Q: What chemical problem does this site on chlorophyllide reductase from Hyphomicrobiales pose for a nanobody?

A: It combines a greasy surface of valine, leucine, proline and isoleucine with positively charged lysines and arginine. A binder has to cover the nonpolar parts without stranding charges away from water. The structures and binding changes discussed here are computed predictions, not observations.

Q: Here is the target: MPFFHRKTALAIVGAAATLMQPFAATALPSTAKGQISVGQVMEMIEKADSSPTARQTLVAYVAGVGEAAGVMVDTIGNGGSRIVSCKNAFRLDTGSVRAALKTGAPRQSTWSETPATPLIVADMVKRAGCRIKN

And the starting nanobody: QVQLVESGGGLVQAEGSLRLSCLVSGDIFLFAWMGWYRQAPGKQREFVARILSEEYIHYADSVRGRFTISKDNSKKTLYLQMGSLQPEDTAVYYCRLEDEEDYWGQGTQVTVSS

Folding the sequences together gives this model.
């Protein structure tokens, strides 16, 4: 599974927010393994129009996911040859993220323990039409 | 080109077990949802199970607890372990790979006798 280790970077952000009053970013939980949960991402989406903090956090998260995936596709190779190629550029927006999460985690009762990022990436690479060269 | 070939179907007594396999061939990105669907005579095709990875597995309510989906990327094979089979499970079972072009196999017949 992903190499998150429940990294201190996420915990450090959570700890700083915990020292603040109620409604800090730590109000909705990450998964037990410290991964960003479907619940957290869906809350950022629901609050983006009314909360500048939620909107900024959502934008940073979505951009980070897309850029990291792009770096990995560009750098994964075999003897200098790229082994992953895609028909279309990677595209992420609030709509595609919401759809991917609802499709991959249709029962809201599971959201607090369901990691969000793999669902978003799987949908993004599907829409991009990616292939592995042999 | 991508092809999906199901195998493992057959005739089994009620309460029996079967394991279906779906072999994927061709150039394709394997981080994708794969699943099993089934179609009984005179009925619409219905969802059975789908998997992205061991952490992302969905089952239809009618098969939860009796069927287990799994995927072996090194063998490019999707599996469905079917236990506690009932006559209502009789259908043609189809493998699906969710890609931009959305691939389906030709199906394997499962018949559960009472």
């Amino acid at each position: 599974m992903p190499f998150f280790h429940r990294k201190t970077a996420l915990a450090i952000v959570g700890a700083a927010a915990t020292l603040m009053q109620p409604f800090a970013a730590t109000a909705l939980p990450s998964t037990a393994k410290g991964q960003i949960s479907v619940g957290q991402v869906m809350e950022m989406i629901e609050k983006a129009d009314s909360s500048p903090t939620a909107r900024q956090t959502l934008v940073a998260y979505v951009a980070g996911v897309g850029e990291a995936a792009g770096v990995m596709v560009d750098t994964i190779g075999n003897g200098g040859s790229r082994i992953v190629s895609c028909k279309n550029a990677f595209r992420l927006d609030t709509g595609s993220v919401r759809a991917a999460l609802k499709t991959g985690a249709p029962r809201q009762s599971t959201w607090s323990e369901t990691p969000a990022t793999p669902l978003i990436v799987a949908d993004m690479v599907k829409r991009a039409g990616c292939r592995i060269k042999n | 080109q991508v092809q999906l070939v199901e195998s493992g179907g057959g005739l089994v007594q009620a309460e029996g077990s079967l394991r279906l396999s779906c072999l994927v061939s061709g150039d394709i990105f394997l981080f994708a949802w794969m699943g099993w669907y089934r179609q009984a005579p005179g009925k619409q095709r219905e969802f059975v199970a789908r998997i992205l990875s061991e952490e992302y597995i969905h089952y239809a309510d009618s098969v939860r607890g009796r069927f287990t989906i799994s995927k072996d990327n090194s063998k490019k094979t999707l599996y469905l372990q079917m236990g506690s089979l009932q006559p209502e499970d009789t259908a043609v079972y189809y493998c699906r790979l969710e890609d931009e072009e959305d691939y389906w196999g030709q199906g394997t017949q499962v018949t559960v006798s009472s």

Numbering each chain sequentially, with no antibody scheme, what does the binder variant I28Y/F29V/W33Q do?

A: It is predicted to be very harmful, with no reliable binding pose. In the starting design, binder Phe29 lies against target Val125, Cys130 and Ile132, Trp33 covers target Leu119, and Ile28 grazes the site. Losing both aromatic side chains may strip away too much nonpolar contact, though the substitutions cannot be judged separately.

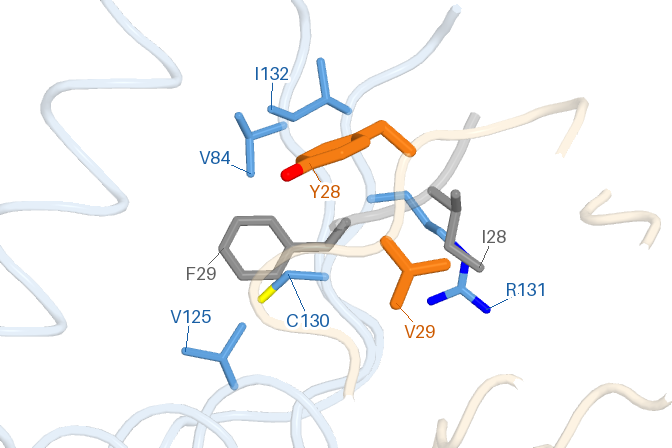
F29V and I28Y near target Val125, Cys130 and Ile132, with old side chains gray, new ones orange and target residues blue. Throughout, dashed lines are the polar contacts of just the one model drawn; the text goes by what most predictions agree on, which may be fewer bonds.

Q: What about I28P/F29R/F31T, also in CDR1?

A: This too is predicted to be very harmful, and no dependable complex emerges. Binder Phe31 normally rests on target Pro118, Val121 and Ala122. Threonine offers less surface, arginine brings charge to Phe29's greasy patch, and proline restricts the loop. Any of these could contribute.

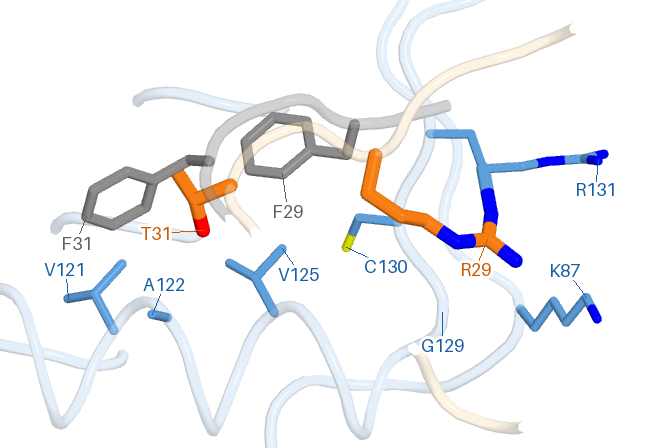
F29R and F31T near target Val121, Ala122, Val125 and Cys130.

Q: And E54Q/Y56K/D99G?

A: The combination is predicted to be severely harmful, leaving the binder's placement uncertain. It removes binder Tyr56, which spreads over target Thr114, Pro115, Pro118 and Leu119 and hydrogen-bonds to the Pro115 backbone. Binder Asp99's salt bridge to target Arg131 also goes. Glu54 has no lasting contact, so the other substitutions are likelier causes.

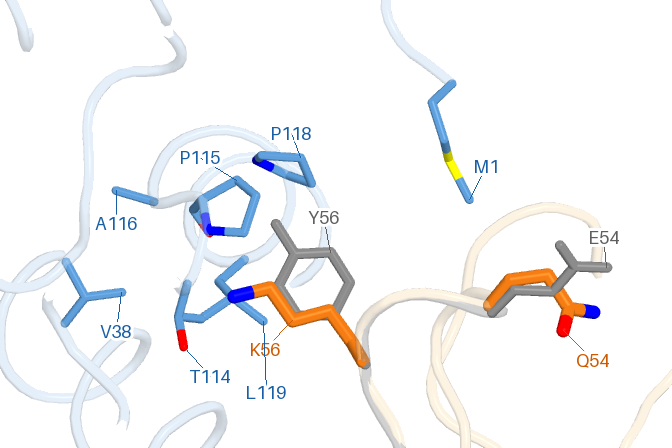
Y56K and E54Q, laid onto the earlier pose, near target Thr114, Pro115, Pro118 and Leu119.

Q: How does E98D in CDR3 fare?

A: It is predicted to be helpful, and becomes the current lead. Binder Glu98 forms a salt bridge with target Lys126. Aspartate keeps that bridge and also nestles against the lysine, so the shorter side chain may make a snugger pair.

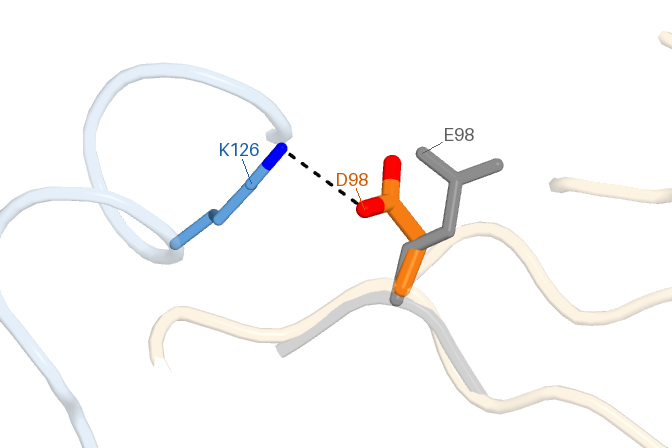
E98D beside target Lys126.

Q: What does adding E100D/Y103Q do?

A: The pair is predicted to be helpful and is carried forward. Binder Glu100 pairs with target Lys87, while Asp100 reaches both Lys87 and Arg131 and touches Gly129. Binder Gln103 gives up tyrosine's hydrogen bond to Arg131, but binder Glu101 gains a salt bridge to that arginine and Phe29 leans against it. The richer charge network plausibly explains the gain, though neither substitution is isolated.

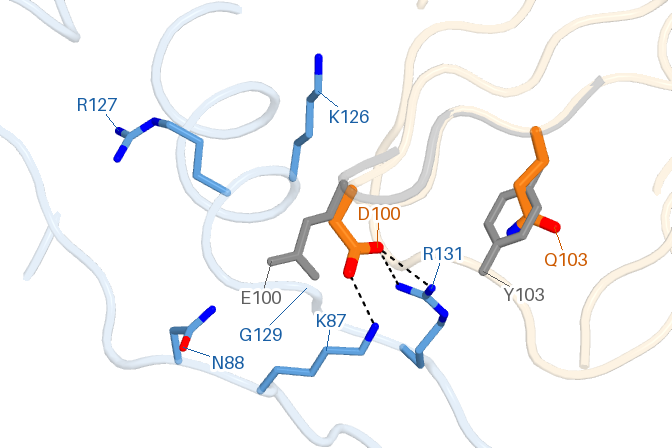
E100D and Y103Q near target Lys87, Gly129 and Arg131.

Q: What happens with I28L/W33Y/D100A?

A: It is predicted to be very harmful, and the pose shifts. Binder Ala100 cannot form the salt bridges to target Lys87 and Arg131, and Tyr33 only brushes target Gly104 and Leu119, which tryptophan covers. Binder Leu28 lies along target Cys130 to Ile132, replacing Ile28's backbone hydrogen bond with Ile132. New contacts elsewhere apparently fail to compensate.

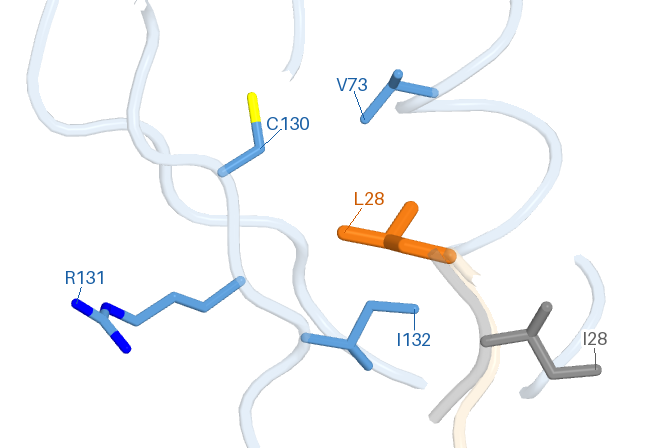
I28L near target Cys130, Arg131 and Ile132, with the old binder laid onto the new pose.

Q: What about R50K in CDR2?

A: That substitution is predicted to be harmless but no improvement, so the lead stays. Binder Arg50 hydrogen-bonds to the backbone of target Thr103, whereas lysine hardly reaches it. The bond seems to contribute little.

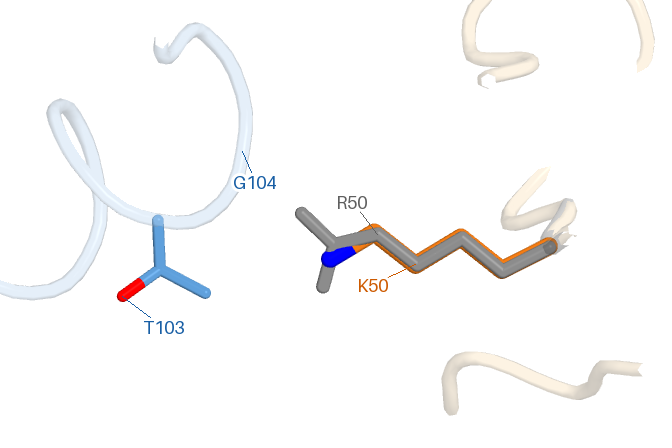
R50K beside target Thr103 and Gly104.

Q: And Y56R?

A: It is predicted to be strongly harmful. Binder Arg56 keeps contact with target Pro115 but loses tyrosine's backbone hydrogen bond and its coverage of Thr114, Pro118 and Leu119. Binder Trp33 and His58 also lose contacts. A flat ring probably suits this proline-rich surface much better than a flexible, charged chain.

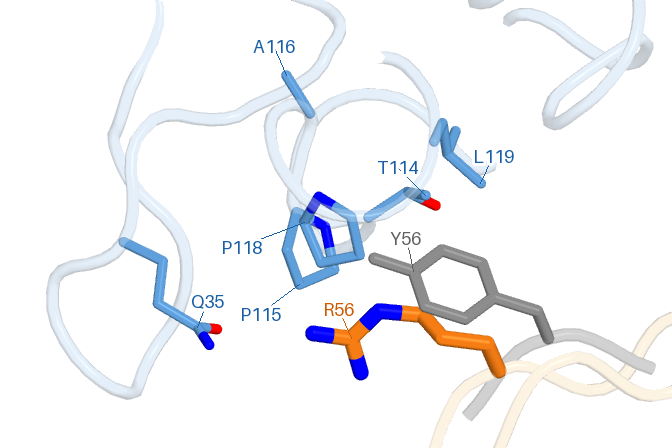
Y56R among target Thr114, Pro115, Pro118 and Leu119.

Q: How does I28T/F29S/L30F compare with the current lead?

A: It is predicted to be harmless, about level with the lead, and is not kept. Binder Ser29 makes only faint contact, but Phe30 covers target Val84, Val125, Cys130 and Ile132, where Leu30 reaches just Ile132. The neighboring ring appears to take over Phe29's job. Binder Thr28 retains the backbone hydrogen bond with Ile132.

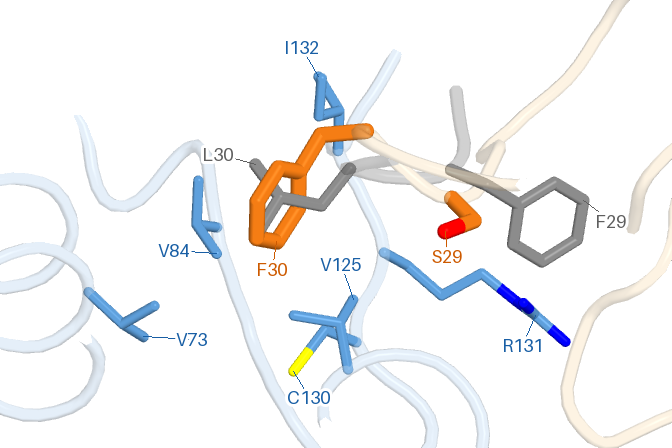
L30F and F29S near target Val84, Val125, Cys130 and Ile132.

Q: What does R50S do?

A: This is predicted to be harmless as well, and the lead is unchanged. Binder Ser50 loses the bond to target Thr103, and other contacts lapse, including binder Glu55's salt bridge to target Lys33. As with lysine, the result suggests that the arginine is dispensable.

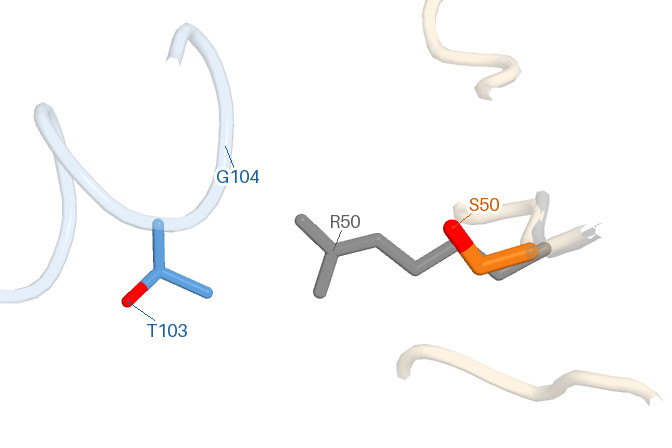
R50S near target Thr103 and Gly104.

Q: And L30D/F31L/D98E, which includes a return to glutamate at 98?

A: The set is predicted to be helpful and becomes the current lead. Binder Leu31 sits against target Val121 and Ala122, where Phe31 touches Pro118 and Ala122. Binder Asp27 gains a hydrogen bond involving the backbone with target Arg131, and Phe29 settles against target Cys130. Yet binder Asp30 only skims target Ile132, and Glu98 loses the salt bridge to target Lys126. CDR1 may be better seated, but these mixed changes do not clearly explain the gain.

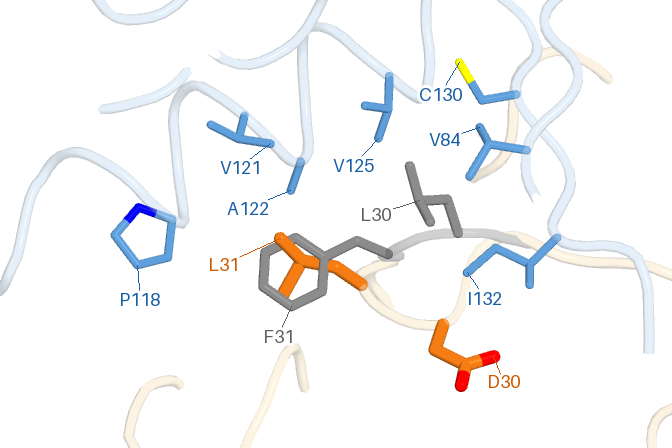
F31L and L30D near target Pro118, Val121, Ala122 and Ile132.

Q: What is the effect of W33Y alone?

A: It is predicted to be harmful. Binder Trp33 lies against target Gly104 and Leu119, which tyrosine scarcely reaches. Being aromatic is apparently not enough, and the larger indole ring may be needed to span the gap.

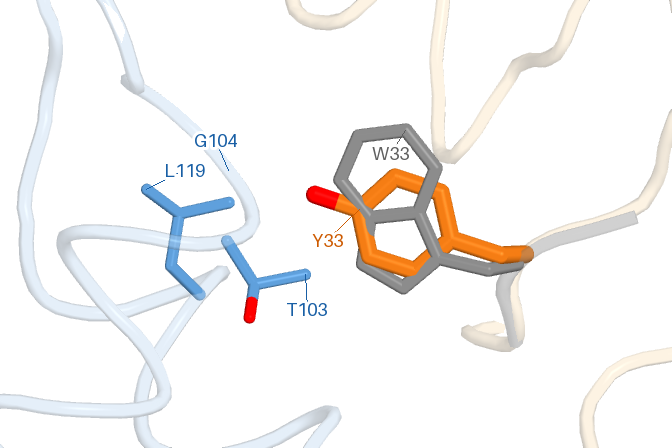
W33Y near target Thr103, Gly104 and Leu119.

Q: How about F29M/Y56F/H58A?

A: This variant is predicted to be very harmful. Binder Phe56 keeps tyrosine's nonpolar contacts but lacks the hydrogen bond to target Pro115. Binder Ala58 loses histidine's hydrogen bond to the target Gly104 backbone and its contact with Pro106. Binder Met29 leaves target Val125, and Ile28's backbone bond to target Ile132 disappears. The lost hydrogen bonds may matter together, but no single cause is established.

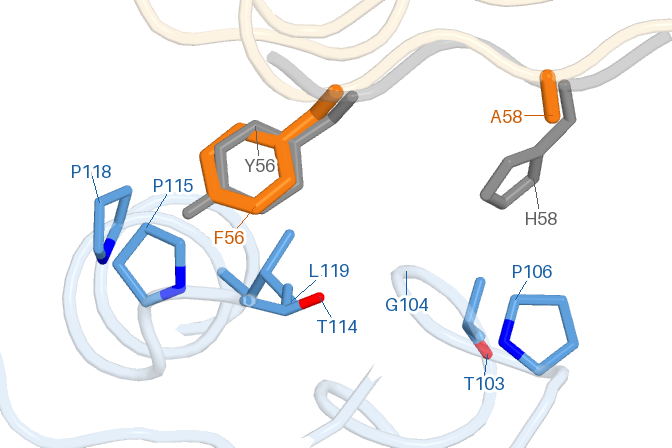
Y56F and H58A near target Gly104, Pro106, Pro115 and Leu119.

Q: What does F29D do?

A: It is predicted to be severely harmful, with no credible pose. The substitution puts a charge where the binder's ring meets target Val125, Cys130 and Ile132, a patch poorly suited to a water-loving carboxylate. Unlike the Ser29 variant, this one has no Phe30 to fill in.

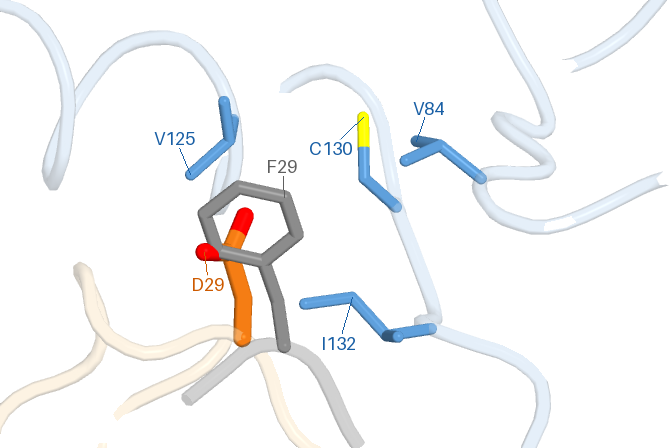
F29D, laid onto the earlier pose, near target Val84, Val125, Cys130 and Ile132.

Q: And L31I/D100E?

A: Together they are predicted to be very harmful, and the binder moves. Binder Ile31 contacts target Pro118 and Leu119 instead of Val121 and Ala122, while Glu100 leaves target Lys87 and Arg131 for Thr103. CDR1 also loses its hydrogen bonds to target Arg131 and Ile132. Since the starting design accommodates Glu100, isoleucine's branching near the backbone is a suspect, though it is not tested alone.

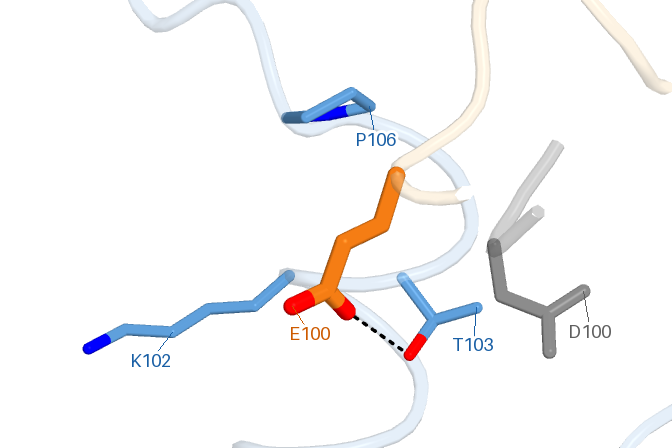
D100E near target Lys102, Thr103 and Pro106, with the old binder laid onto the new pose.

Q: What about L31S?

A: It is predicted to be strongly harmful, and the binder finds no trustworthy position. Small, polar serine probably cannot replace binder Leu31's hydrophobic contact with target Val121 and Ala122.

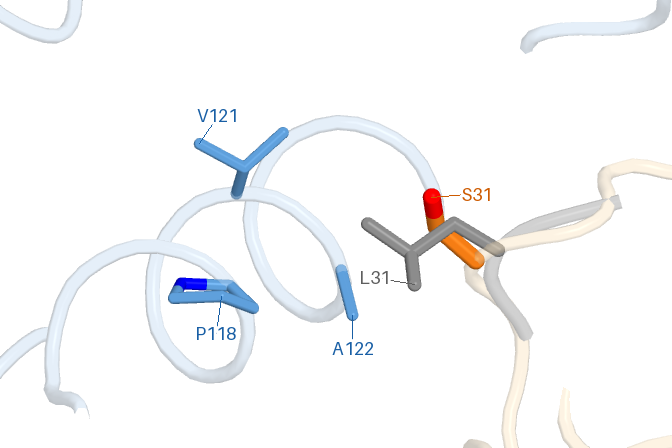
L31S, laid onto the earlier pose, near target Pro118, Val121 and Ala122.

Q: Which design is best overall?

A: The one carrying L30D/F31L/E100D/Y103Q, with position 98 back at its original glutamate. It is predicted to bind far better than the start, with a confidently modelled interface.

Its sequence is: QVQLVESGGGLVQAEGSLRLSCLVSGDIFDLAWMGWYRQAPGKQREFVARILSEEYIHYADSVRGRFTISKDNSKKTLYLQMGSLQPEDTAVYYCRLEDDEDQWGQGTQVTVSS

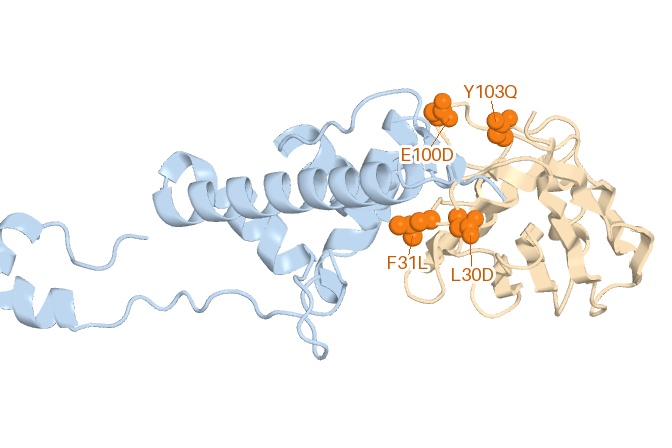
The final complex, with the target pale blue, the binder pale orange and side chains that differ from the start as orange spheres.

Q: What does this target want from a binder?

A: The predictions favor well-fitted nonpolar contacts supported by hydrogen bonds and acidic side chains. Target Val125, Cys130 and Ile132 suit an aromatic ring, from binder Phe29 or possibly position 30. The helix around target Ala122 suits leucine or phenylalanine at binder position 31. Binder Trp33 and Tyr56 cover the surface around target Leu119, while Tyr56, His58 and Ile28 hydrogen-bond to the target's backbone.

In CDR3, the favored design sets Asp99, Asp100 and Glu101 against target Lys87 and Arg131. Binder position 50 is tolerant, and the salt bridge from 98 appears optional. The predictions argue against a charge at 29 or 56, a small polar residue at 31 and a smaller ring at 33. Isoleucine at 31 and removal of His58 or the acids at 99 and 100 also warrant caution, although that evidence comes only from combined substitutions.